Mutating an antibody Fv against a fructose-specific EIIA protein

A helical histidine, whose ring can both hydrogen-bond and nestle among aromatic side chains, is the landmark of this site on the PTS system fructose-specific EIIA component of Bacillus subtilis. All structures and binding outcomes described here were computed, and none was measured.

Target sequence: MISVIISGHGDFPIALKESSGMIFGEENNLIAVPFFKGEGIQTLQEKYHQALKDIPEEHEVLFLVDIFGGTPYNAAASFIAEDQRMDMAAGVNLPILLEVLSLREHLALKDLLNNLKAMSQQSFQVCSEHLEKVKTANQDTREDEL

Starting Fv: VH: QVQLQESGPGLVKPSETLSLTCTVSGFFGYPQSWHWVRQAPGKGLEWLGVIFPLGYKHYNTPFTSRLTISVDTSKNQFSLKLSSVTAADTAVYYCARADKYAADHWGQGTLVTVSS VL: EIVLTQSPDFQSVTPKEKVTITCRASQSVGIDLHWYQQKPDQSPKLLIKHTSELMSGIPSRFSGSGSGTDFTLTINSLEAEDAATYYCQQTRKFPFTFGQGTKLEIK

Here is the predicted structure of the unmutated complex.
Amino acid sequence: MISVIISGHGDFPIALKESSGMIFGEENNLIAVPFFKGEGIQTLQEKYHQALKDIPEEHEVLFLVDIFGGTPYNAAASFIAEDQRMDMAAGVNLPILLEVLSLREHLALKDLLNNLKAMSQQSFQVCSEHLEKVKTANQDTREDEL
Amino acid sequence: QVQLQESGPGLVKPSETLSLTCTVSGFFGYPQSWHWVRQAPGKGLEWLGVIFPLGYKHYNTPFTSRLTISVDTSKNQFSLKLSSVTAADTAVYYCARADKYAADHWGQGTLVTVSS
Amino acid sequence: EIVLTQSPDFQSVTPKEKVTITCRASQSVGIDLHWYQQKPDQSPKLLIKHTSELMSGIPSRFSGSGSGTDFTLTINSLEAEDAATYYCQQTRKFPFTFGQGTKLEIK
């Protein structure tokens, strides 16, 4: 089983967890750890330490953070360097979080991470591109009818 | 309400490719996963595979070399291709949508017969 | 692969009797076991998800219990419309698997 820590600037991790609850339902082993203005890296590392105390020792841990190289990222990196049960991905959004929650019961952490890059590309969509594909598909249908 | 409808040829010749499409209507924008299940005449249910919204796929072990599941979000469709079919692939094919893996919405099923 | 073995394969029952169908998994599936009803010439219908969660619109005479490897579907007072084939399914590990089915007929 993989436990997930969401972290990022301000209320981002709290809001992302709440939004996932609306769509996926309430989940155990999903912890939001915010980084607020006025806090330093040491304060955030203590928050991570407290969150980790509530995680079973047999679980793997995935940090999902907002920005690569930001304070939430750098604070978590020290924990990951010391523990092979842990890893991290940056640039999380709601579709990525939802698919992680769906797959974490079935995949080991390493396998999940190997798939995350491909999933991130599919998580981003442009409305006008989608509408153009629908328009083209309808034209092909009419040509087939002729 | 989510509704699913299978479509495709009901008769396929041996060694050819079985191709089915599931059209999803009433979509709310957060499907959890999309599944194909089949049932040979007089037999039980057999899970074929799944596709997730961001493209992760898993196929049942006997089908890994023959099965392709894909999604076309522009048409609200997901599809099944099963290559090199034999009479053993004759079955009713169902598409389903799952909420946390429990399939809570099913298509009506379509019979596909593999025969010369 | 996790094999699910249902018992019995077939049962002929009198209306208003209590019916118990069991599903045994070859390894633990936690609570990730679901029950489906399939009437002749119809699609499967989800009755119970995650062992014991009764789906909306399903009569309260249906209930589910168990955990790990041993699971039970119970119909407390059988009605004629319950004549069907019942399947358990595990969704703990890929590949997902179904039990072989239990056919209930009315005497």
């Amino acid at each position: 089983m993989i436990s997930v820590i969401i972290s990022g600037h301000g209320d981002f991790p709290i809001a992302l967890k709440e939004s996932s609850g609306m769509i996926f339902g309430e989940e155990n082993n999903l912890i939001a750890v915010p980084f607020f203005k006025g806090e330093g890296i040491q304060t955030l590392q203590e928050k991570y330490h407290q969150a980790l105390k509530d995680i079973p020792e047999e679980h793997e841990v995935l940090f999902l953070v907002d920005i690569f190289g930001g304070t939430p990222y750098n604070a978590a990196a020290s924990f990951i360097a010391e523990d092979q049960r842990m890893d991290m991905a940056a640039g999380v959004n709601l579709p990525i979080l939802l698919e992680v929650l769906s797959l974490r019961e079935h995949l080991a952490l390493k396998d999940l991470l190997n798939n995350l890059k491909a999933m991130s590309q599919q998580s981003f969509q442009v409305c006008s591109e989608h509408l153009e594909k629908v328009k083209t598909a309808n034209q092909d249908t009419r040509e087939d009818e002729l | 309400q989510v509704q699913l409808q299978e479509s495709g040829p009901g008769l396929v010749k041996p060694s050819e490719t079985l191709s089915l499409t599931c059209t999803v209507s009433g979509f709310f924008g957060y499907p959890q996963s999309w599944h194909w299940v089949r049932q040979a005449p007089g037999k039980g249910l057999e899970w074929l595979g799944v596709i997730f919204p961001l493209g992760y796929k898993h196929y049942n072990t006997p089908f890994t070399s023959r099965l392709t599941i894909s999604v076309d979000t522009s048409k609200n469709q997901f599809s099944l291709k099963l290559s090199s079919v034999t009479a053993a692939d004759t079955a009713v094919y169902y598409c389903a949508r799952a909420d946390k893996y429990a399939a809570d919405h099913w298509g009506q099923g379509t019979l596909v017969t593999v025969s010369s | 692969e996790i094999v699910l073995t249902q018992s019995p394969d077939f049962q002929s029952v009198t209306p208003k009797e209590k019916v118990t169908i069991t599903c045994r998994a070859s390894q633990s599936v936690g609570i990730d076991l679901h029950w489906y009803q399939q009437k002749p010439d119809q699609s499967p219908k989800l009755l119970i998800k995650h062992t014991s969660e009764l789906m909306s619109g399903i009569p309260s005479r249906f209930s589910g219990s168990g955990s790990g490897t041993d699971f039970t579907l119970t119909i407390n007072s059988l009605e004629a419309e319950d004549a069907a084939t019942y399947y358990c399914q595990q969704t703990r590990k890929f590949p997902f698997t179904f039990g072989q089915g239990t056919k209930l007929e009315i005497k």

Antibody residues are marked HC (heavy chain) or LC (light chain) and numbered sequentially along each chain. Unmarked residues belong to the target.

At the start, CDR-H2 lay against the target's helices through HC Phe52, HC Leu54 and HC Tyr56. The landmark, His106, met CDR-L3 and HC Tyr101, while HC Lys100 formed a salt bridge with Glu27. Each variant was built on and compared with the incumbent, the best design up to that point.

The predicted affinity conferred by glycine in place of HC Leu54 trailed that of the incumbent. The leucine had rested among Pro95, Ile96, Glu99, Met119, Gln122 and Ser123, with its backbone hydrogen-bonded to Glu99. The variant could not be placed reliably, but glycine has no side chain and presumably left this largely nonpolar patch unfilled.

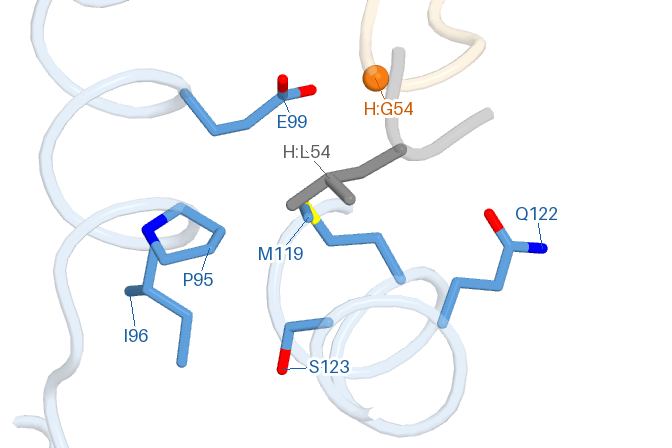
Glycine in place of HC Leu54 is shown near Pro95, Glu99 and Met119, with the old residue gray, the new orange and the target's residues blue. These views use one predicted model apiece and draw its polar contacts as dashes; the discussion ignores those that don't recur across predictions.

With valine in place of LC Gly30, the Fv was probably a worse binder in the predictions. This CDR-L1 glycine had no lasting contact with the target, and the variant gave no dependable bound structure, so the contacts offered no explanation.

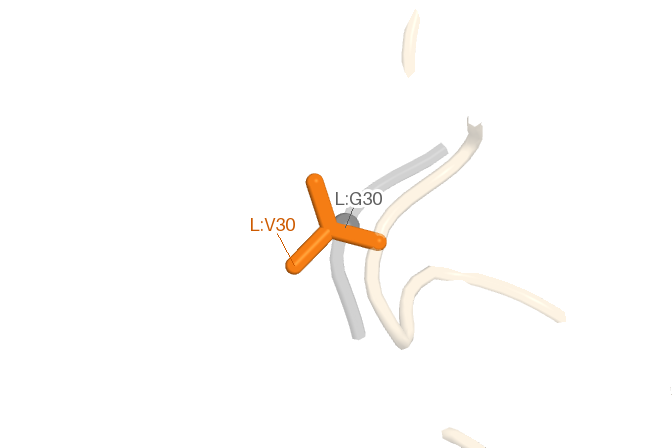
Valine in place of LC Gly30 is shown with no target residue close enough to draw.

Aspartate in place of HC Gln32, phenylalanine in place of HC Leu54 and aspartate in place of LC Thr91 were together predicted to hinder binding severely. The CDR-H1 glutamine had made no consistent contact, the CDR-L3 threonine had grazed His106, and the leucine had been well embedded. No trustworthy complex emerged, and this variant alone could not apportion the blame.

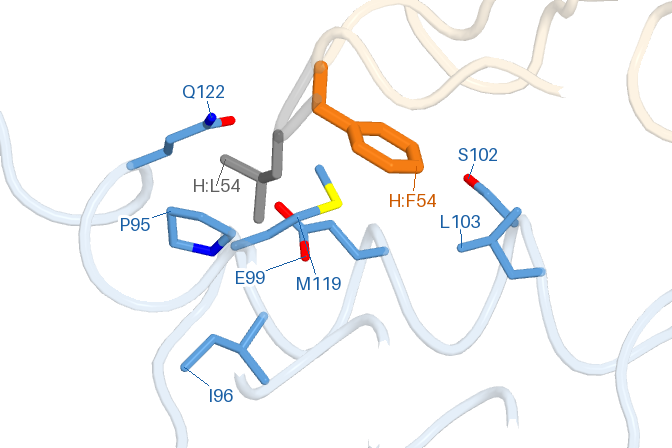
Phenylalanine in place of HC Leu54 is shown near Pro95, Glu99, Leu103 and Met119.

Owing to phenylalanine in place of HC Leu54 alone, the modelled complex weakened greatly. Its binding geometry was uncertain, but a rigid, flat ring plausibly fitted poorly where the branched leucine had lain against Ile96 and Met119. This mutation could have been enough to explain the preceding loss.

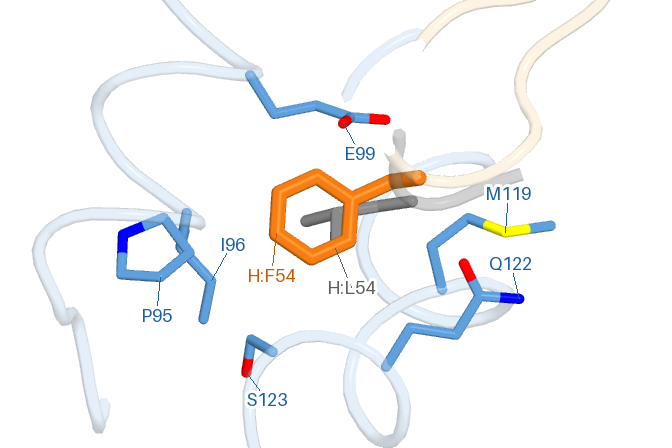
Phenylalanine in place of HC Leu54 is shown near Ile96, Met119, Gln122 and Ser123.

With phenylalanine in place of HC Trp34, arginine in place of HC Pro53 and phenylalanine in place of HC Leu54, computed affinity fell far behind the incumbent's. The CDR-H1 tryptophan had lacked a regular target partner, and the CDR-H2 proline had only brushed Glu99. No convincing bound arrangement appeared. Since replacing the leucine was already so costly, the effects of the other two mutations remained unknown.

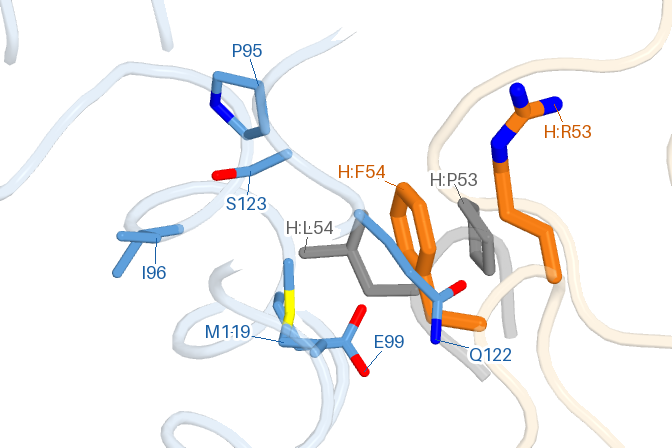
Phenylalanine in place of HC Leu54 and arginine in place of HC Pro53 are shown near Pro95, Glu99 and Met119.

The variant with leucine in place of LC Thr91 was a better predicted binder and became the incumbent. Where threonine had skimmed His106, the leucine's backbone hydrogen-bonded to it. Elsewhere, HC Tyr56 gained packing against Met119, while HC Tyr101 lost its contacts with Ser102 and His106. A backbone bond needs no particular side chain, so the leucine may have acted by shifting how the loop sat.

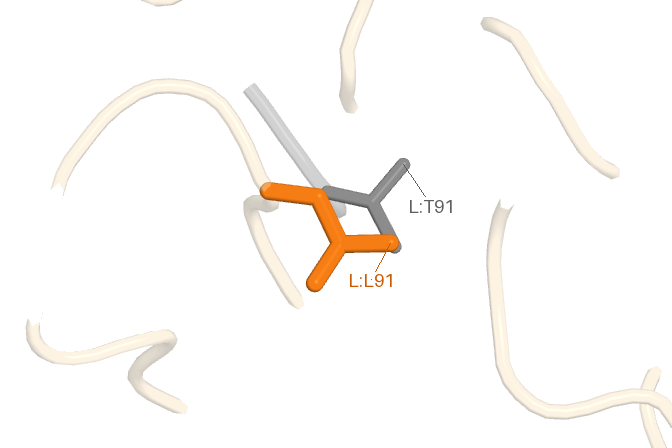
Leucine in place of LC Thr91 is shown with no target residue close enough to draw.

For this binder, alanine in place of HC Pro53 probably hindered modelled binding. Both residues touched Glu99 only lightly, but HC Phe52 lost its packing with Ser102, and HC Tyr56 parted from Met119. Proline restricts the backbone and may have held these neighbours in position.

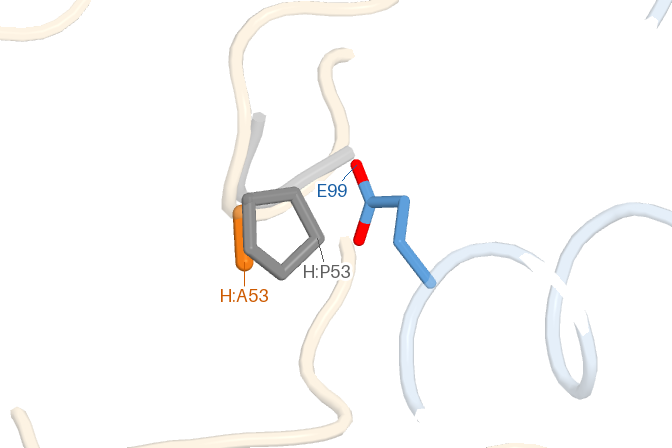
Alanine in place of HC Pro53 is shown beside Glu99.

Owing to aspartate in place of HC Tyr101, the predicted complex strengthened, and the mutation was carried forward. The CDR-H3 tyrosine no longer had a steady partner, whereas the aspartate lightly touched His106, although HC Tyr56 lost contact with Met119. A small carboxylate can accept a hydrogen bond from histidine and may have suited this spot better than an idle ring.

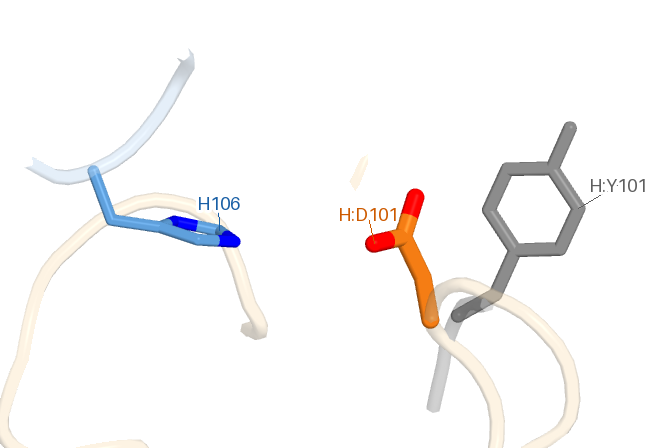
Aspartate in place of HC Tyr101 is shown beside His106.

With histidine in place of HC Leu54, tryptophan in place of HC Tyr56 and threonine in place of LC Arg92, expected affinity trailed the incumbent's by a wide margin. The leucine had filled its patch, the tyrosine had lain against Leu103, Leu107 and Asn115, and the arginine's backbone had bonded to His106. The variant had no reliable placement. A polar ring in the leucine's seat was a plausible cause, but no mutation was isolated.

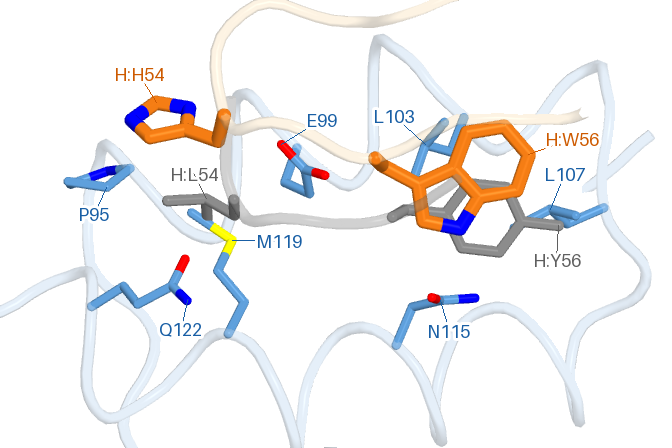
Histidine in place of HC Leu54 and tryptophan in place of HC Tyr56 are shown near Glu99, Leu103, Leu107 and Met119.

The variant with histidine in place of HC Asp99 was predicted to be about as good a binder as the incumbent and was not kept. Neither residue at this CDR-H3 position engaged the target consistently. In CDR-H1, HC Tyr30 traded Pro95 for packing against Glu99 and hydrogen bonds to the backbones of Leu98 and Glu99, while HC Pro31 lost its hold on Phe24. These changes may have cancelled out.

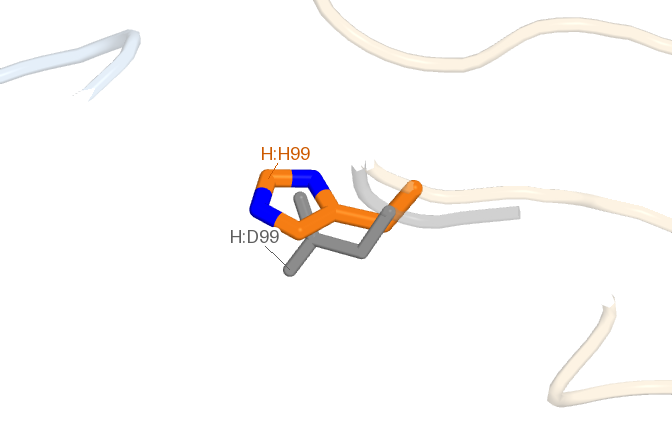
Histidine in place of HC Asp99 is shown with no target residue close enough to draw.

On this incumbent, phenylalanine in place of HC Leu54 hindered computed binding. The ring reached Pro95, Met119 and Ser123 but lost the leucine's contacts with Ile96, Glu99 and Gln122, including the backbone hydrogen bond. HC Tyr30 shifted from Pro95 to Glu99 and Ser102, HC Ser74 left Lys133, and LC Arg92 lost its bond to His106. Such scattered changes suggested that the larger side chain had nudged the whole Fv.

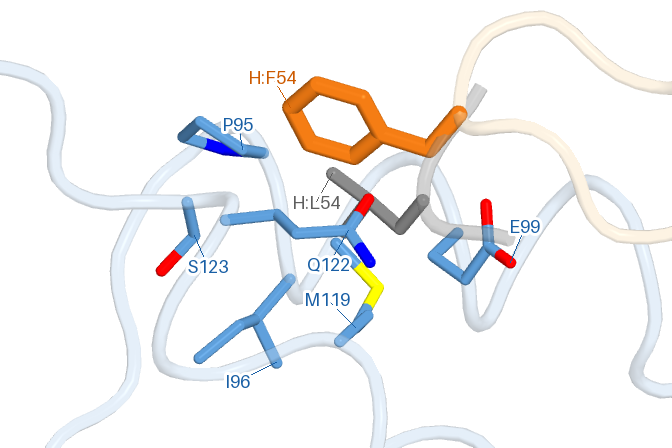
Phenylalanine in place of HC Leu54 is shown near Pro95, Ile96, Met119 and Ser123.

With glycine in place of HC Pro31, tyrosine in place of HC Phe52 and histidine in place of HC Asp99, the modelled complex strengthened, and all three entered the incumbent. The proline had leaned on Phe24, whereas the glycine only grazed Phe24, Leu98 and Ser102. The histidine now packed against Phe24 and hydrogen-bonded to its backbone, and the tyrosine kept the phenylalanine's partners. HC Lys100 moved its hydrogen bond from the backbone of Phe24 to that of Glu26, and the bond from LC Leu91 to His106, which had lapsed, returned. Because the histidine alone had been neutral, removing the proline may have opened its way to Phe24, though the glycine was never tested separately.

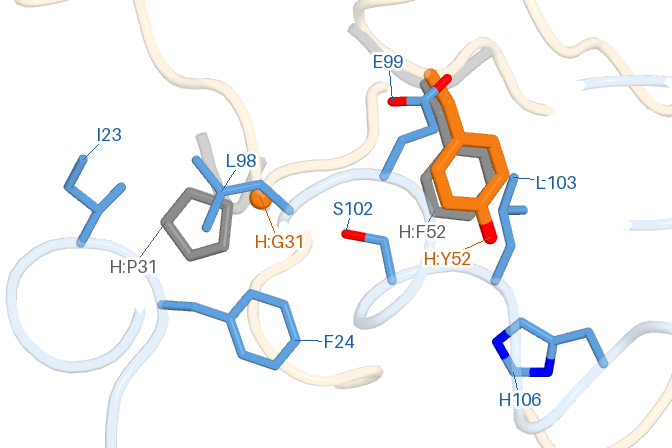
Tyrosine in place of HC Phe52 and glycine in place of HC Pro31 are shown near Phe24, Glu99, Ser102 and Leu103.

The predicted affinity conferred by threonine in place of LC Leu91 roughly equalled the incumbent's, so leucine stayed. This reversion reduced the backbone bond with His106 to a faint touch, and HC Leu54 lost packing with Pro95 and Met119. However, HC Asp101 no longer sat near the like-charged Glu105, which may have compensated. The leucine's earlier advantage apparently depended on its surroundings.

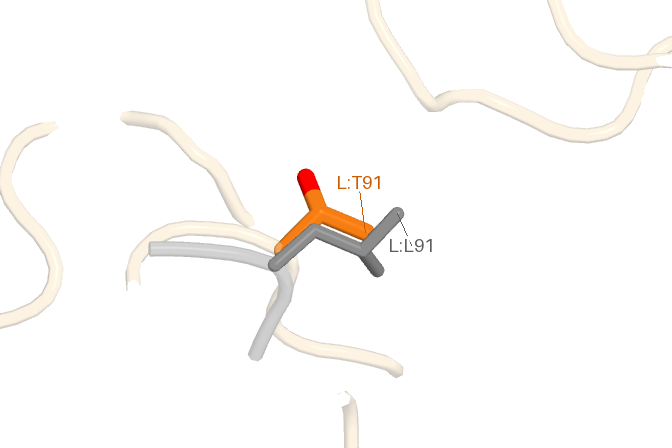
Threonine in place of LC Leu91 is shown with no target residue close enough to draw.

With phenylalanine in place of HC Tyr52, the Fv was modelled as about as good a binder, and tyrosine remained. Either ring covered Glu99, Ser102 and Leu103, suggesting that the hydroxyl added little. The backbone of framework residue HC Thr73 gained a hydrogen bond to His130, while LC Leu91 lost its bond to His106.

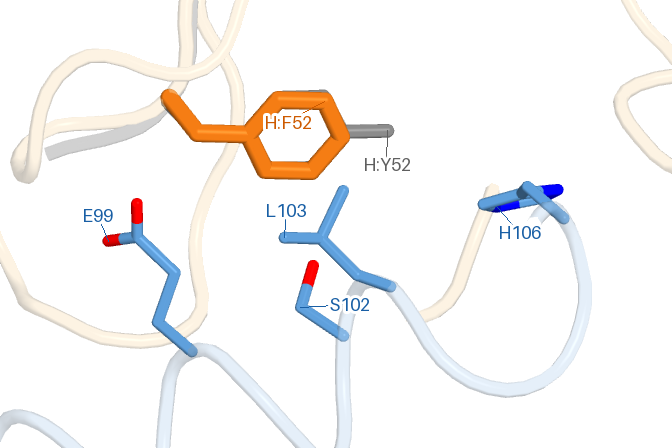
Phenylalanine in place of HC Tyr52 is shown near Glu99, Ser102, Leu103 and His106.

Threonine in place of LC Ile31 was essentially neutral for predicted binding and was not adopted. Neither side chain at this CDR-L1 position made lasting target contact. HC Lys100 lost its bond to the Glu26 backbone, perhaps offset by HC Asp101 moving away from Glu105.

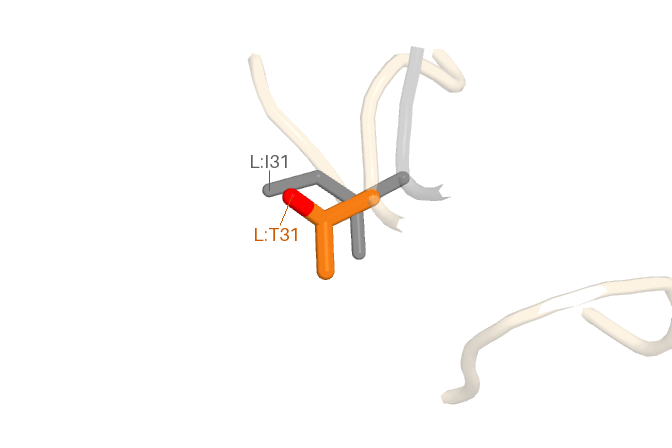
Threonine in place of LC Ile31 is shown with no target residue close enough to draw.

Owing to phenylalanine in place of both HC Gln32 and HC Pro53, with serine in place of LC Leu54, the computed complex weakened slightly. HC Phe32 brushed Ser102, as the glutamine had, and also Ile23. HC Phe53 merely grazed Glu99, like the proline, and the CDR-L2 position had no steady contact before or after. HC Leu54 lost its packing with Pro95, a possible cause that could not be traced to any one mutation.

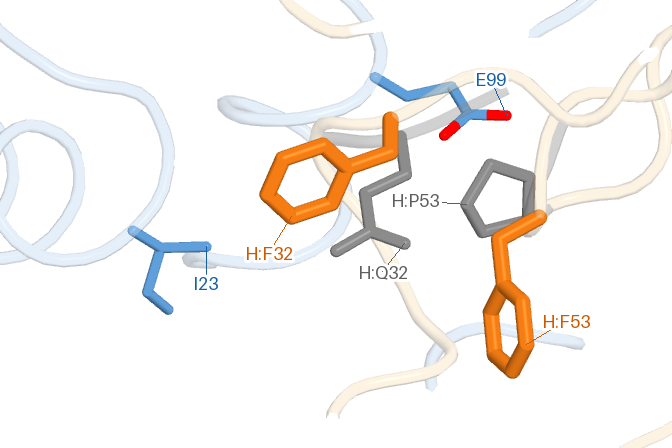
Phenylalanines in place of HC Gln32 and HC Pro53 are shown near Ile23 and Glu99.

The best design overall carried HC Gly31, HC Tyr52, HC His99, HC Asp101 and LC Leu91. It was predicted to bind far better than the starting Fv, with moderate confidence in the modelled interface.

Final Fv: VH: QVQLQESGPGLVKPSETLSLTCTVSGFFGYGQSWHWVRQAPGKGLEWLGVIYPLGYKHYNTPFTSRLTISVDTSKNQFSLKLSSVTAADTAVYYCARAHKDAADHWGQGTLVTVSS VL: EIVLTQSPDFQSVTPKEKVTITCRASQSVGIDLHWYQQKPDQSPKLLIKHTSELMSGIPSRFSGSGSGTDFTLTINSLEAEDAATYYCQQLRKFPFTFGQGTKLEIK

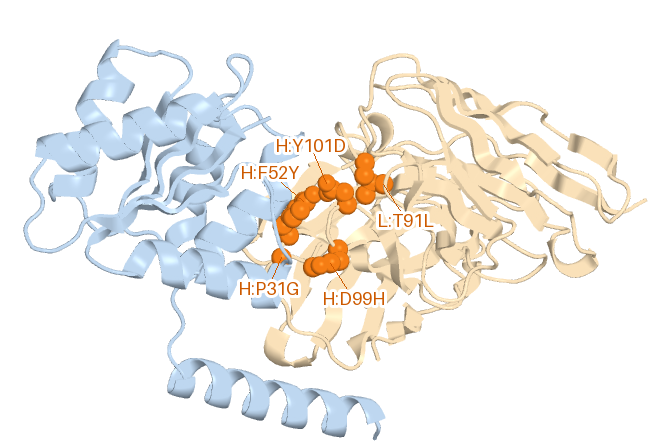
The final complex is shown with the target pale blue, the binder pale orange and the side chains that differ from the start as orange spheres.

Against this target, the predictions favored leucine at HC 54, seated among Pro95, Ile96 and Met119 with its backbone bonded to Glu99. Aromatic rings flanked it: phenylalanine or tyrosine at HC 52, and tyrosine at HC 56. They favored surrounding His106 with LC Phe94, LC Phe96, the CDR-L3 backbone and a small hydrogen-bond acceptor at HC 101, even though that aspartate, like LC Asp32, lay near Glu105. At Phe24 they favored histidine at HC 99 in the company of glycine at HC 31, with HC Lys100 pairing with Glu27. They argued against glycine or an aromatic ring at HC 54 and, more tentatively, against replacing HC Pro53 or putting valine at LC 30.